# Shaping a minibinder against a PadR-family regulator

The binder covered a mixed surface on a PadR N-terminal domain-containing transcription regulator from Bacillota. The target's helices presented exposed tyrosines, a glutamate and a glycine, while the neighbouring strands added a tryptophan, valines and an arginine.

Target sequence: MPSLPTLLVLRALESGPMHGYKIARWIEQKSTDTLIMKEGTLYPLLHQLERKGYLKSDWQAVESERKVKVYTLTEKGSGHLENERQEWSLRTEVVQRVLFGKEATSYGVV

Starting minibinder, 79 residues: MTKEERFEDIHIFASQAMAYIIKFKETGNKKPLEKYLRKEIKRLNLDESKYKEAFLTDDVKEIWKQVNKMAEEARERVQ

Predicted structure:
């Protein structure tokens, strides 16, 4: 089963490098406030994804004495996102058939 | 400070706290983490006595839990 938090973080970073607050806001805005990524979940996940090589990070100064980590999707991370997106698409098609009795649609067709 | 600026500020706090927790786990030296947390508790106008466990324990999961409590309280004070 694809990890929804992982999928969302990788997708946000596909749009470009972001620090953690921007990732959280991107997910919140794109989901019209239905998905909230709190700090307690977000930052351990970002650390885990960086350890797995899906993300890399660099410190960026934001004020005179403060800095923030800016995360960037790696090639390995991009490949993982593509695999997870495909798996999610297939599962969504199946779930739609089960829940609504609908014929398969073009969800899996490029 | 706007509500959005406050939320970003709190995320920067949490991000740096996680980095200090990771460094503590790697080195065994808690003093940089403790110094950072005391500085931020003061800056965020929090009551250090409510977060004593962050300083008493060496359990990084409990320290992170305390950091999240700090972040939640600071966020609730956003104007």
């Amino acid at each position: 089963m694809p990890s929804l938090p992982t999928l969302l973080v990788l997708r946000a970073l596909e749009s470009g490098p972001m620090h953690g607050y921007k990732i959280a806001r991107w997910i919140e805005q794109k989901s019209t406030d239905t998905l909230i990524m709190k700090e307690g979940t977000l930052y351990p996940l970002l650390h885990q994804l960086e350890r797995k090589g899906y993300l890399k990070s660099d410190w960026q100064a934001v004020e005179s004495e403060r800095k923030v980590k800016v995360y960037t999707l790696t090639e390995k991370g991009s490949g993982h996102l593509e695999n997870e997106r495909q798996e999610w698409s297939l599962r969504t098609e199946v779930v739609q058939r089960v829940l609504f009795g609908k014929e398969a649609t073009s969800y899996g067709v490029v | 400070m706007t509500k959005e600026e406050r939320f970003e500020d709190i995320h920067i706090f949490a991000s740096q706290a996680m980095a200090y927790i990771i460094k503590f786990k790697e080195t065994g030296n808690k003093k940089p983490l403790e110094k950072y947390l005391r500085k931020e508790i003061k800056r965020l106008n929090l009551d250090e006595s409510k977060y004593k466990e962050a300083f008493l324990t060496d359990d990084v999961k409990e320290i992170w839990k305390q950091v999240n409590k700090m972040a939640e309280e600071a966020r609730e004070r956003v104007q």

The binder's first helix supplied most of the interface, running from target Y21 past Y43 to H47, with one flank against the strands. Its second helix lay near target R66, and its fourth placed W64 over target G40, Y43 and P44. All structures and binding effects described here were computed, not measured. Each variant was made from the best design so far, the incumbent, and compared with it.

## 1. I12W

Computationally, the binder carrying I12W bound less well than the starting design. In the first helix, isoleucine had rested against target R66 and V68. Tryptophan kept R66 and hydrogen-bonded to the backbone of target K67, but lost V68, and nearby contacts of binder E8 and D9 slipped. The indole was probably too bulky here, and isoleucine stayed.

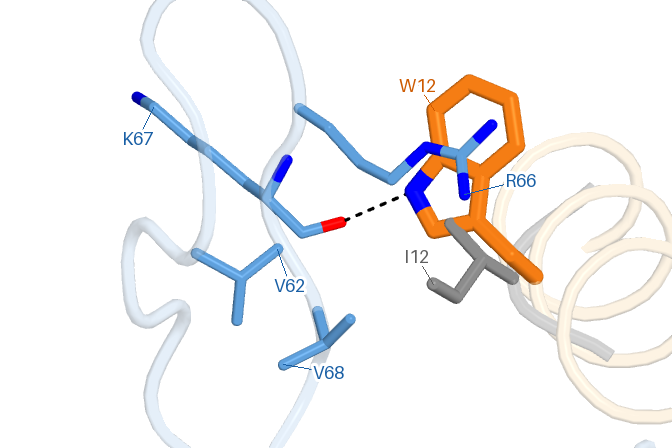
I12W beside target V62, R66, K67 and V68, with the old side chain gray, the new one orange and target residues blue. Dashes in these pictures mark polar contacts in a single prediction; the text counts only contacts that most of the models share.

## 2. R43K

The R43K variant's predicted grip was looser than before. This second-helix arginine had sat near target R66, a like charge, whereas lysine made no lasting contact. Binder E8 stopped packing against target H19, and binder D9 lost its backbone hydrogen bond to R66. Why easing an apparent repulsion should hurt was unclear, and arginine was retained.

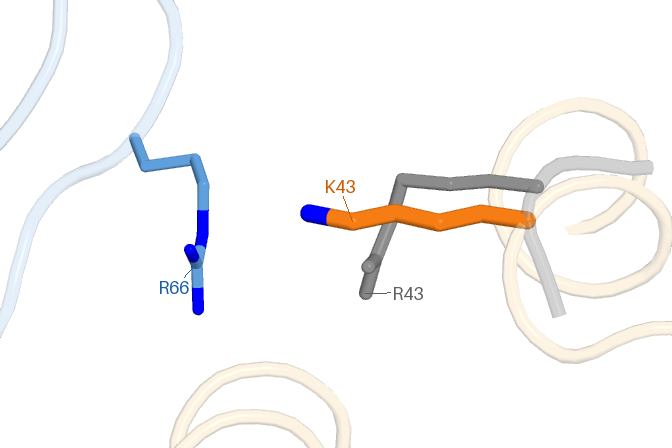
R43K shown with target R66.

## 3. F13L

The F13L variant roughly kept its predicted affinity. The first-helix phenylalanine had only grazed target R66, and leucine found no stable partner. Contacts shifted elsewhere: binder K39 gained a salt bridge to target E65, for instance, while binder E4 lost its hydrogen bond to target Y21. The E8 and D9 contacts lost in the earlier variants went too, so their loss alone need not be costly. The starting design remained the incumbent.

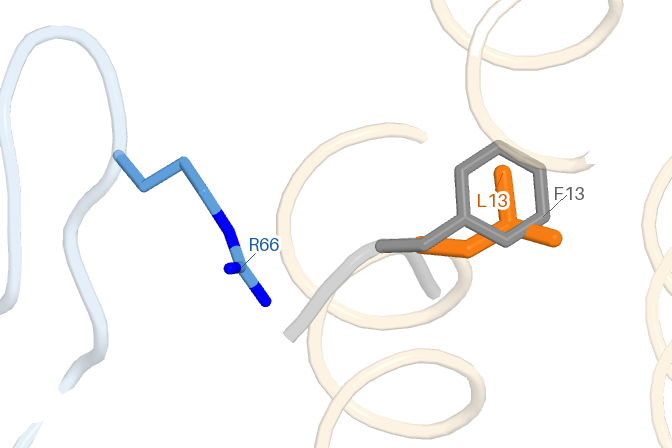
F13L shown with target R66.

## 4. E8F

With E8F, the binder was computed to bind better than the incumbent. The first-helix glutamate had hydrogen-bonded to target H19 and lain against H19 and Y21. Phenylalanine gave up that bond, kept both packing partners and reached target V68. Binder H11 also exchanged a backbone hydrogen bond with target Y43 for a bond to target E39. A patch of rings and valine plausibly prefers a hydrophobic cover to a carboxylate. E8F was carried forward.

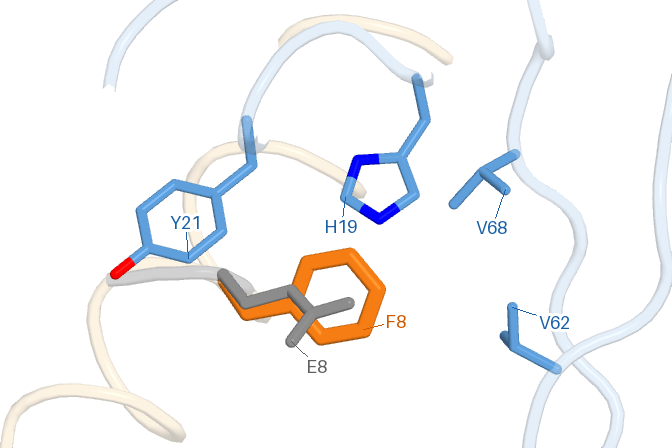
E8F among target H19, Y21, V62 and V68.

## 5. H11S

The H11S variant's modelled hold was far looser. Midway along the first helix, histidine had nestled among target Y21, E39 and Y43, hydrogen-bonding to E39 and Y43. Serine still touched Y21 and bonded to Y43, but lost E39 entirely, along with the packing against Y43. It seemed too short to span the site, and histidine stayed.

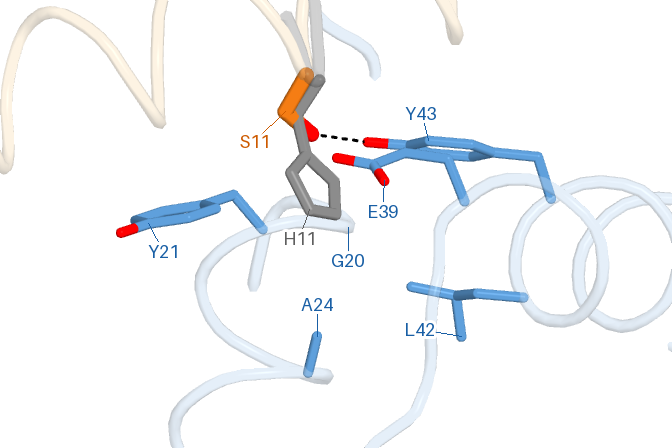
H11S among target G20, Y21, A24, E39, L42 and Y43.

## 6. E4Q

The E4Q variant lost predicted affinity. Near the start of the first helix, glutamate had leaned on target Y21 and hydrogen-bonded to it, while glutamine only brushed target Y21 and R25. The two side chains are similar in size, which points to the charge: a carboxylate is the stronger acceptor and would complement the nearby arginine. The mutation was dropped.

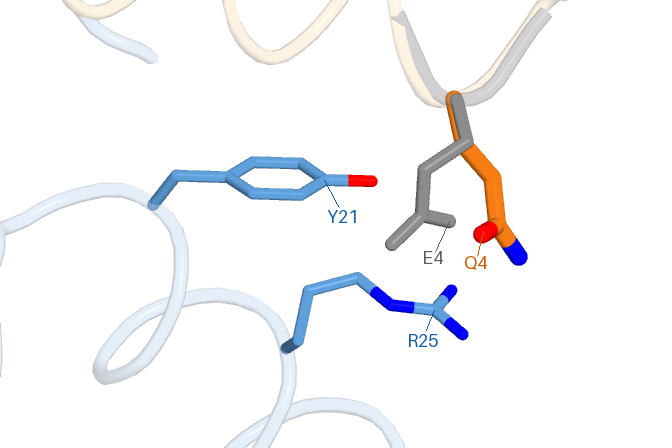
E4Q beside target Y21 and R25.

## 7. F7Y

In the calculations, the binder carrying F7Y bound more favorably than the incumbent. Both the old and new rings lay against target Y21 from the first helix, and no hydrogen bond to the target appeared for the added hydroxyl. The contacts therefore did not explain the gain. F7Y joined E8F in the incumbent.

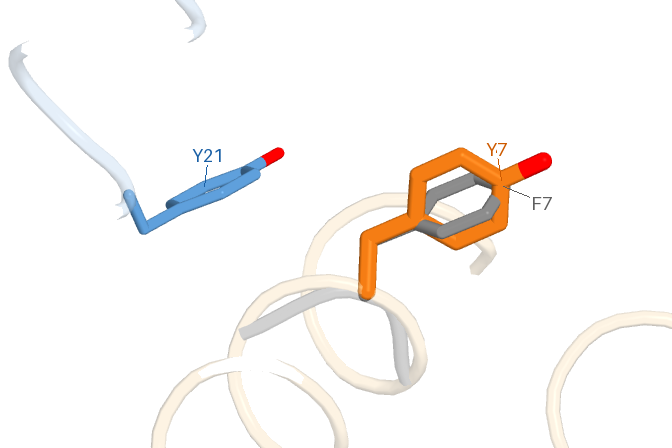
F7Y beside target Y21.

## 8. Y7L

The Y7L variant's expected grip was about the same as before. Leucine met target Y21 as tyrosine had, while binder N68 gained packing against target G40 and binder E4 lost its packing against Y21. An aromatic ring was apparently not essential at position 7, but without an improvement the incumbent kept tyrosine.

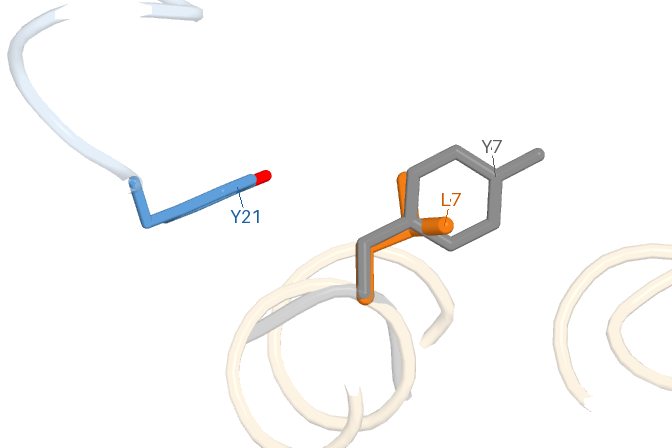
Y7L beside target Y21.

## 9. D9W

The D9W variant was predicted to lose affinity. The first-helix aspartate had held target R66 through a salt bridge and a backbone hydrogen bond. Tryptophan replaced these with packing against target V62, E63 and R66, and binder R43 also settled against R66. The broader contact seemingly could not make up for leaving that arginine without this acidic partner. Aspartate stayed.

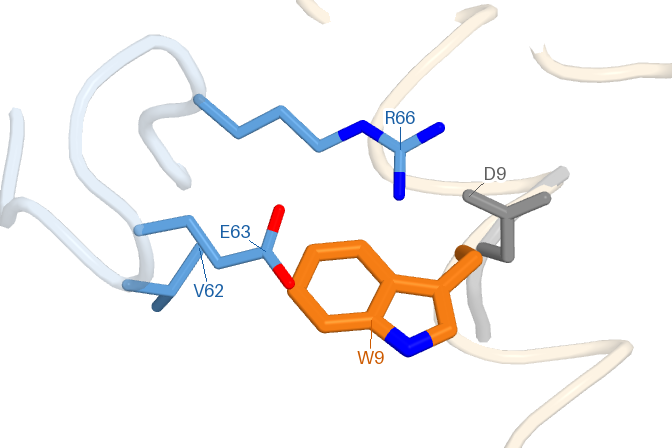
D9W with target V62, E63 and R66.

## 10. F8E

Computationally, the binder carrying F8E bound less well than the incumbent. Phenylalanine had by now been covering target H19, Y21, V62 and V68. Going back to glutamate restored the hydrogen bond to H19 but abandoned the valines. This reversal supported the idea that nonpolar coverage was worth more here than the polar bond, and F8 was kept.

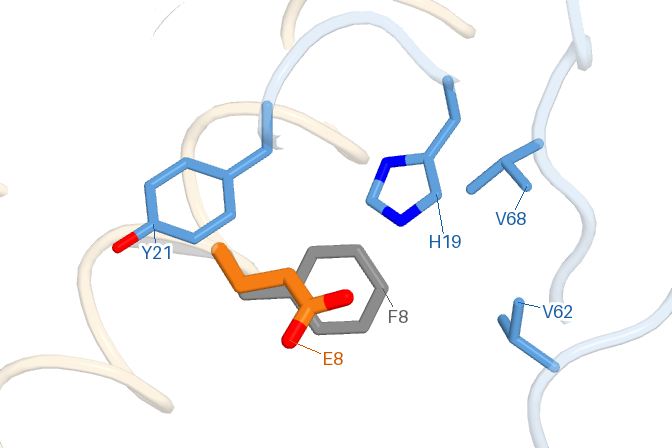
F8E among target H19, Y21, V62 and V68.

## 11. H11Q

The H11Q variant's predicted hold was far weaker. Histidine had fitted against target Y21, E39 and Y43, but with glutamine the binder could not be placed reliably, so its new contacts were unknown. Glutamine can both donate and accept hydrogen bonds, which suggested that polarity without the flat ring was insufficient. The incumbent stood.

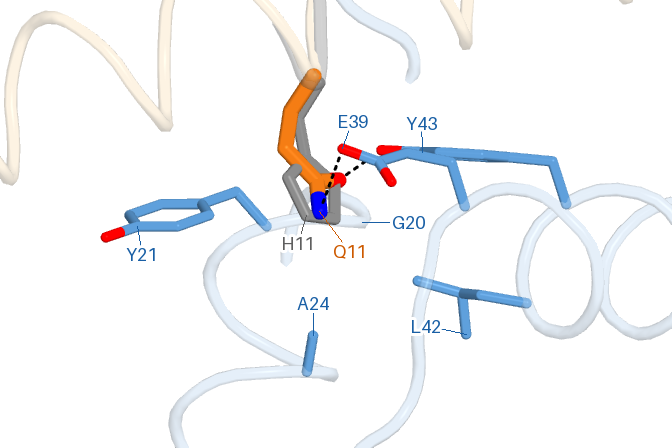
H11Q with target G20, Y21, A24, E39, L42 and Y43.

## 12. E48I

The E48I variant's computed affinity was essentially unchanged. This position lay in the third helix, where neither glutamate nor isoleucine engaged the target consistently. The salt bridge between binder K39 and target E65 disappeared without evident cost, suggesting that it contributed little. The mutation was not adopted.

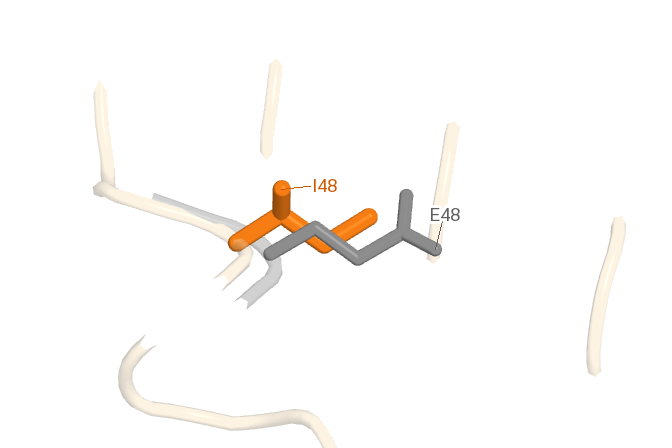
E48I, with no target residue near enough to be drawn.

## 13. Q16D

With Q16D, the binder was modelled as binding less favorably than the incumbent. The first-helix glutamine had lain against target W59, which aspartate scarcely reached. Binder A19 also lost W59, and contacts from binder E4 to target Y21 and binder D9 to target R66 thinned. A short, charged side chain probably covers an indole poorly, and aspartate may also have unsettled the helix. Glutamine stayed.

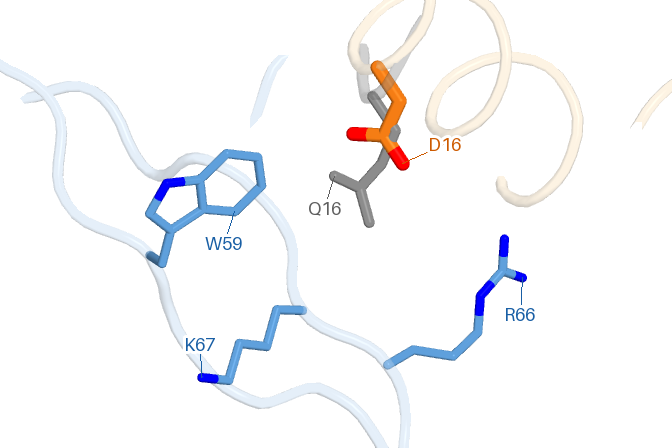
Q16D with target W59, R66 and K67.

## 14. I12V

The I12V variant's predicted grip was neither clearly tighter nor looser. Valine, a carbon shorter, preserved isoleucine's contacts with target R66 and V68. Taken with the tryptophan result, this suggested that a compact, branched hydrophobe was enough for the site. The incumbent kept isoleucine.

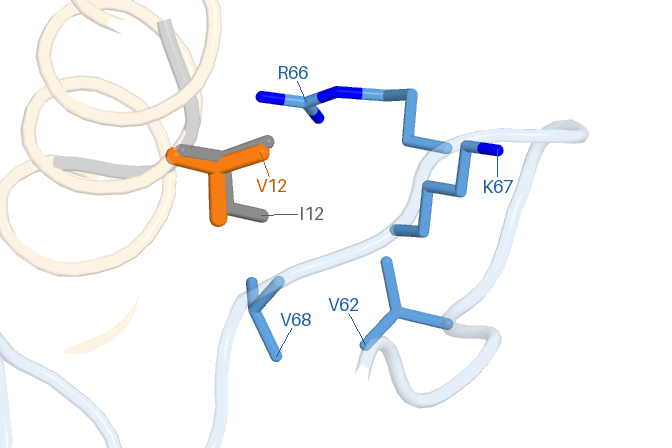
I12V beside target V62, R66, K67 and V68.

## 15. M18H

The M18H variant gained predicted affinity. Toward the far end of the first helix, methionine had touched target Y43 and P44. Histidine kept both and added target H47. Its flat ring may have fitted this ring-lined surface better than a flexible chain did, as no new hydrogen bond appeared. M18H was carried forward.

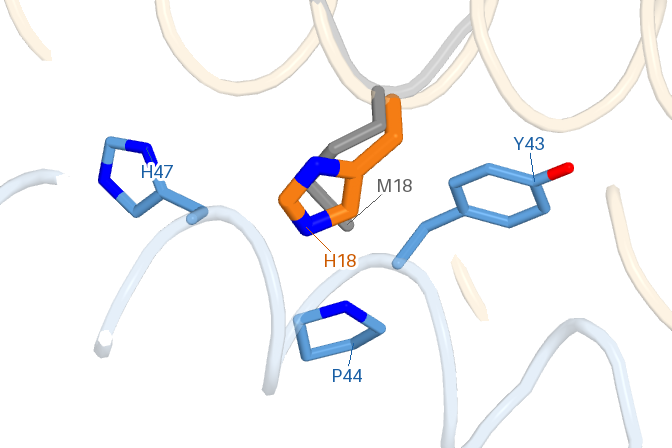
M18H with target Y43, P44 and H47.

## 16. H11L

In the calculations, the binder carrying H11L bound far worse than the incumbent. No trustworthy arrangement of the complex emerged, so leucine's contacts could not be read. Its side chain cannot make histidine's hydrogen bonds to target E39 and Y43. Alongside serine and glutamine, it implied that this site needed shape and polarity together. Histidine was retained.

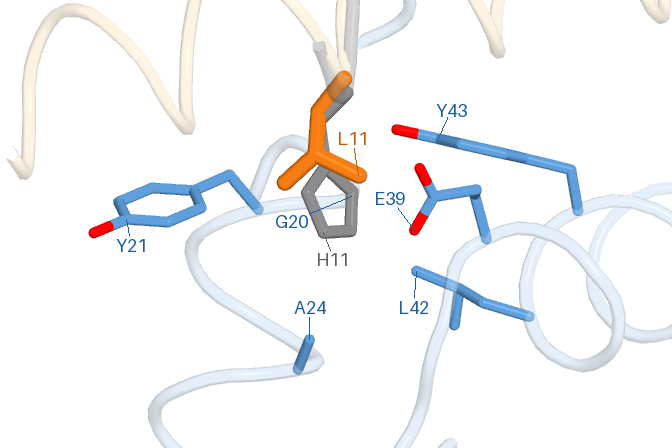
H11L with target G20, Y21, A24, E39, L42 and Y43.

## 17. I22V

The I22V variant kept about the same expected affinity. Late in the first helix, valine rested against target H47 just as isoleucine had, so the extra carbon appeared to add little. The incumbent was unchanged.

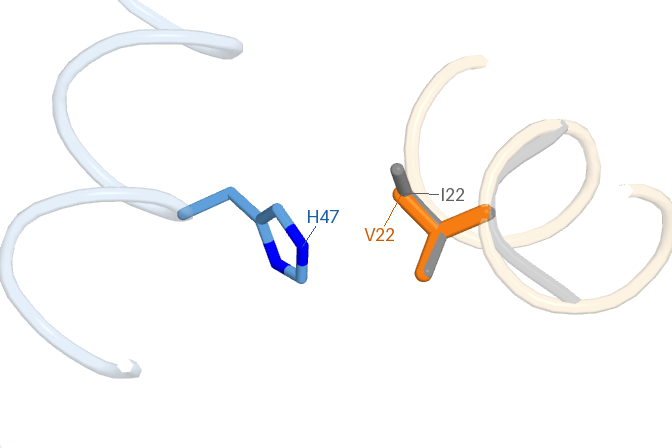
I22V beside target H47.

## The final design and what the target wants

The best design overall combined F7Y, E8F and M18H. It was predicted to bind far better than the starting binder, and its interface was modelled with confidence.

Final sequence: MTKEERYFDIHIFASQAHAYIIKFKETGNKKPLEKYLRKEIKRLNLDESKYKEAFLTDDVKEIWKQVNKMAEEARERVQ

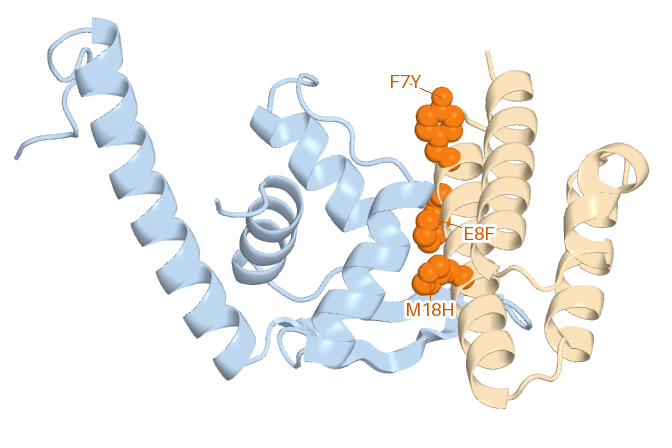
The final complex, with the target pale blue, the binder pale orange and the side chains that differ from the start as orange spheres.

The predictions favor a first helix anchored by histidine at binder position 11, packed among target Y21, E39 and Y43 and hydrogen-bonded to E39 and Y43. Around it, they favor covering the target's rings and valines: phenylalanine at 8 over H19, Y21 and the strand valines, tyrosine or leucine at 7 against Y21, glutamine at 16 against W59, and histidine at 18 across Y43, P44 and H47. Isoleucine or valine serves at 12 and 22.

Acidic side chains are favored at binder position 4, beside target Y21 and R25, and at 9, opposite target R66. In the fourth helix, binder W64 and N68 bond to the backbone of target G40 and binder R75 pairs with target E39, although no variant tested them.

The predictions argue most strongly against replacing binder H11. They also disfavor tryptophan at 9 or 12, glutamate at 8, aspartate at 16, and even the conservative E4Q and R43K. The preferred binder keeps its polar anchors and extends its packing with side chains that fit the surface beside them.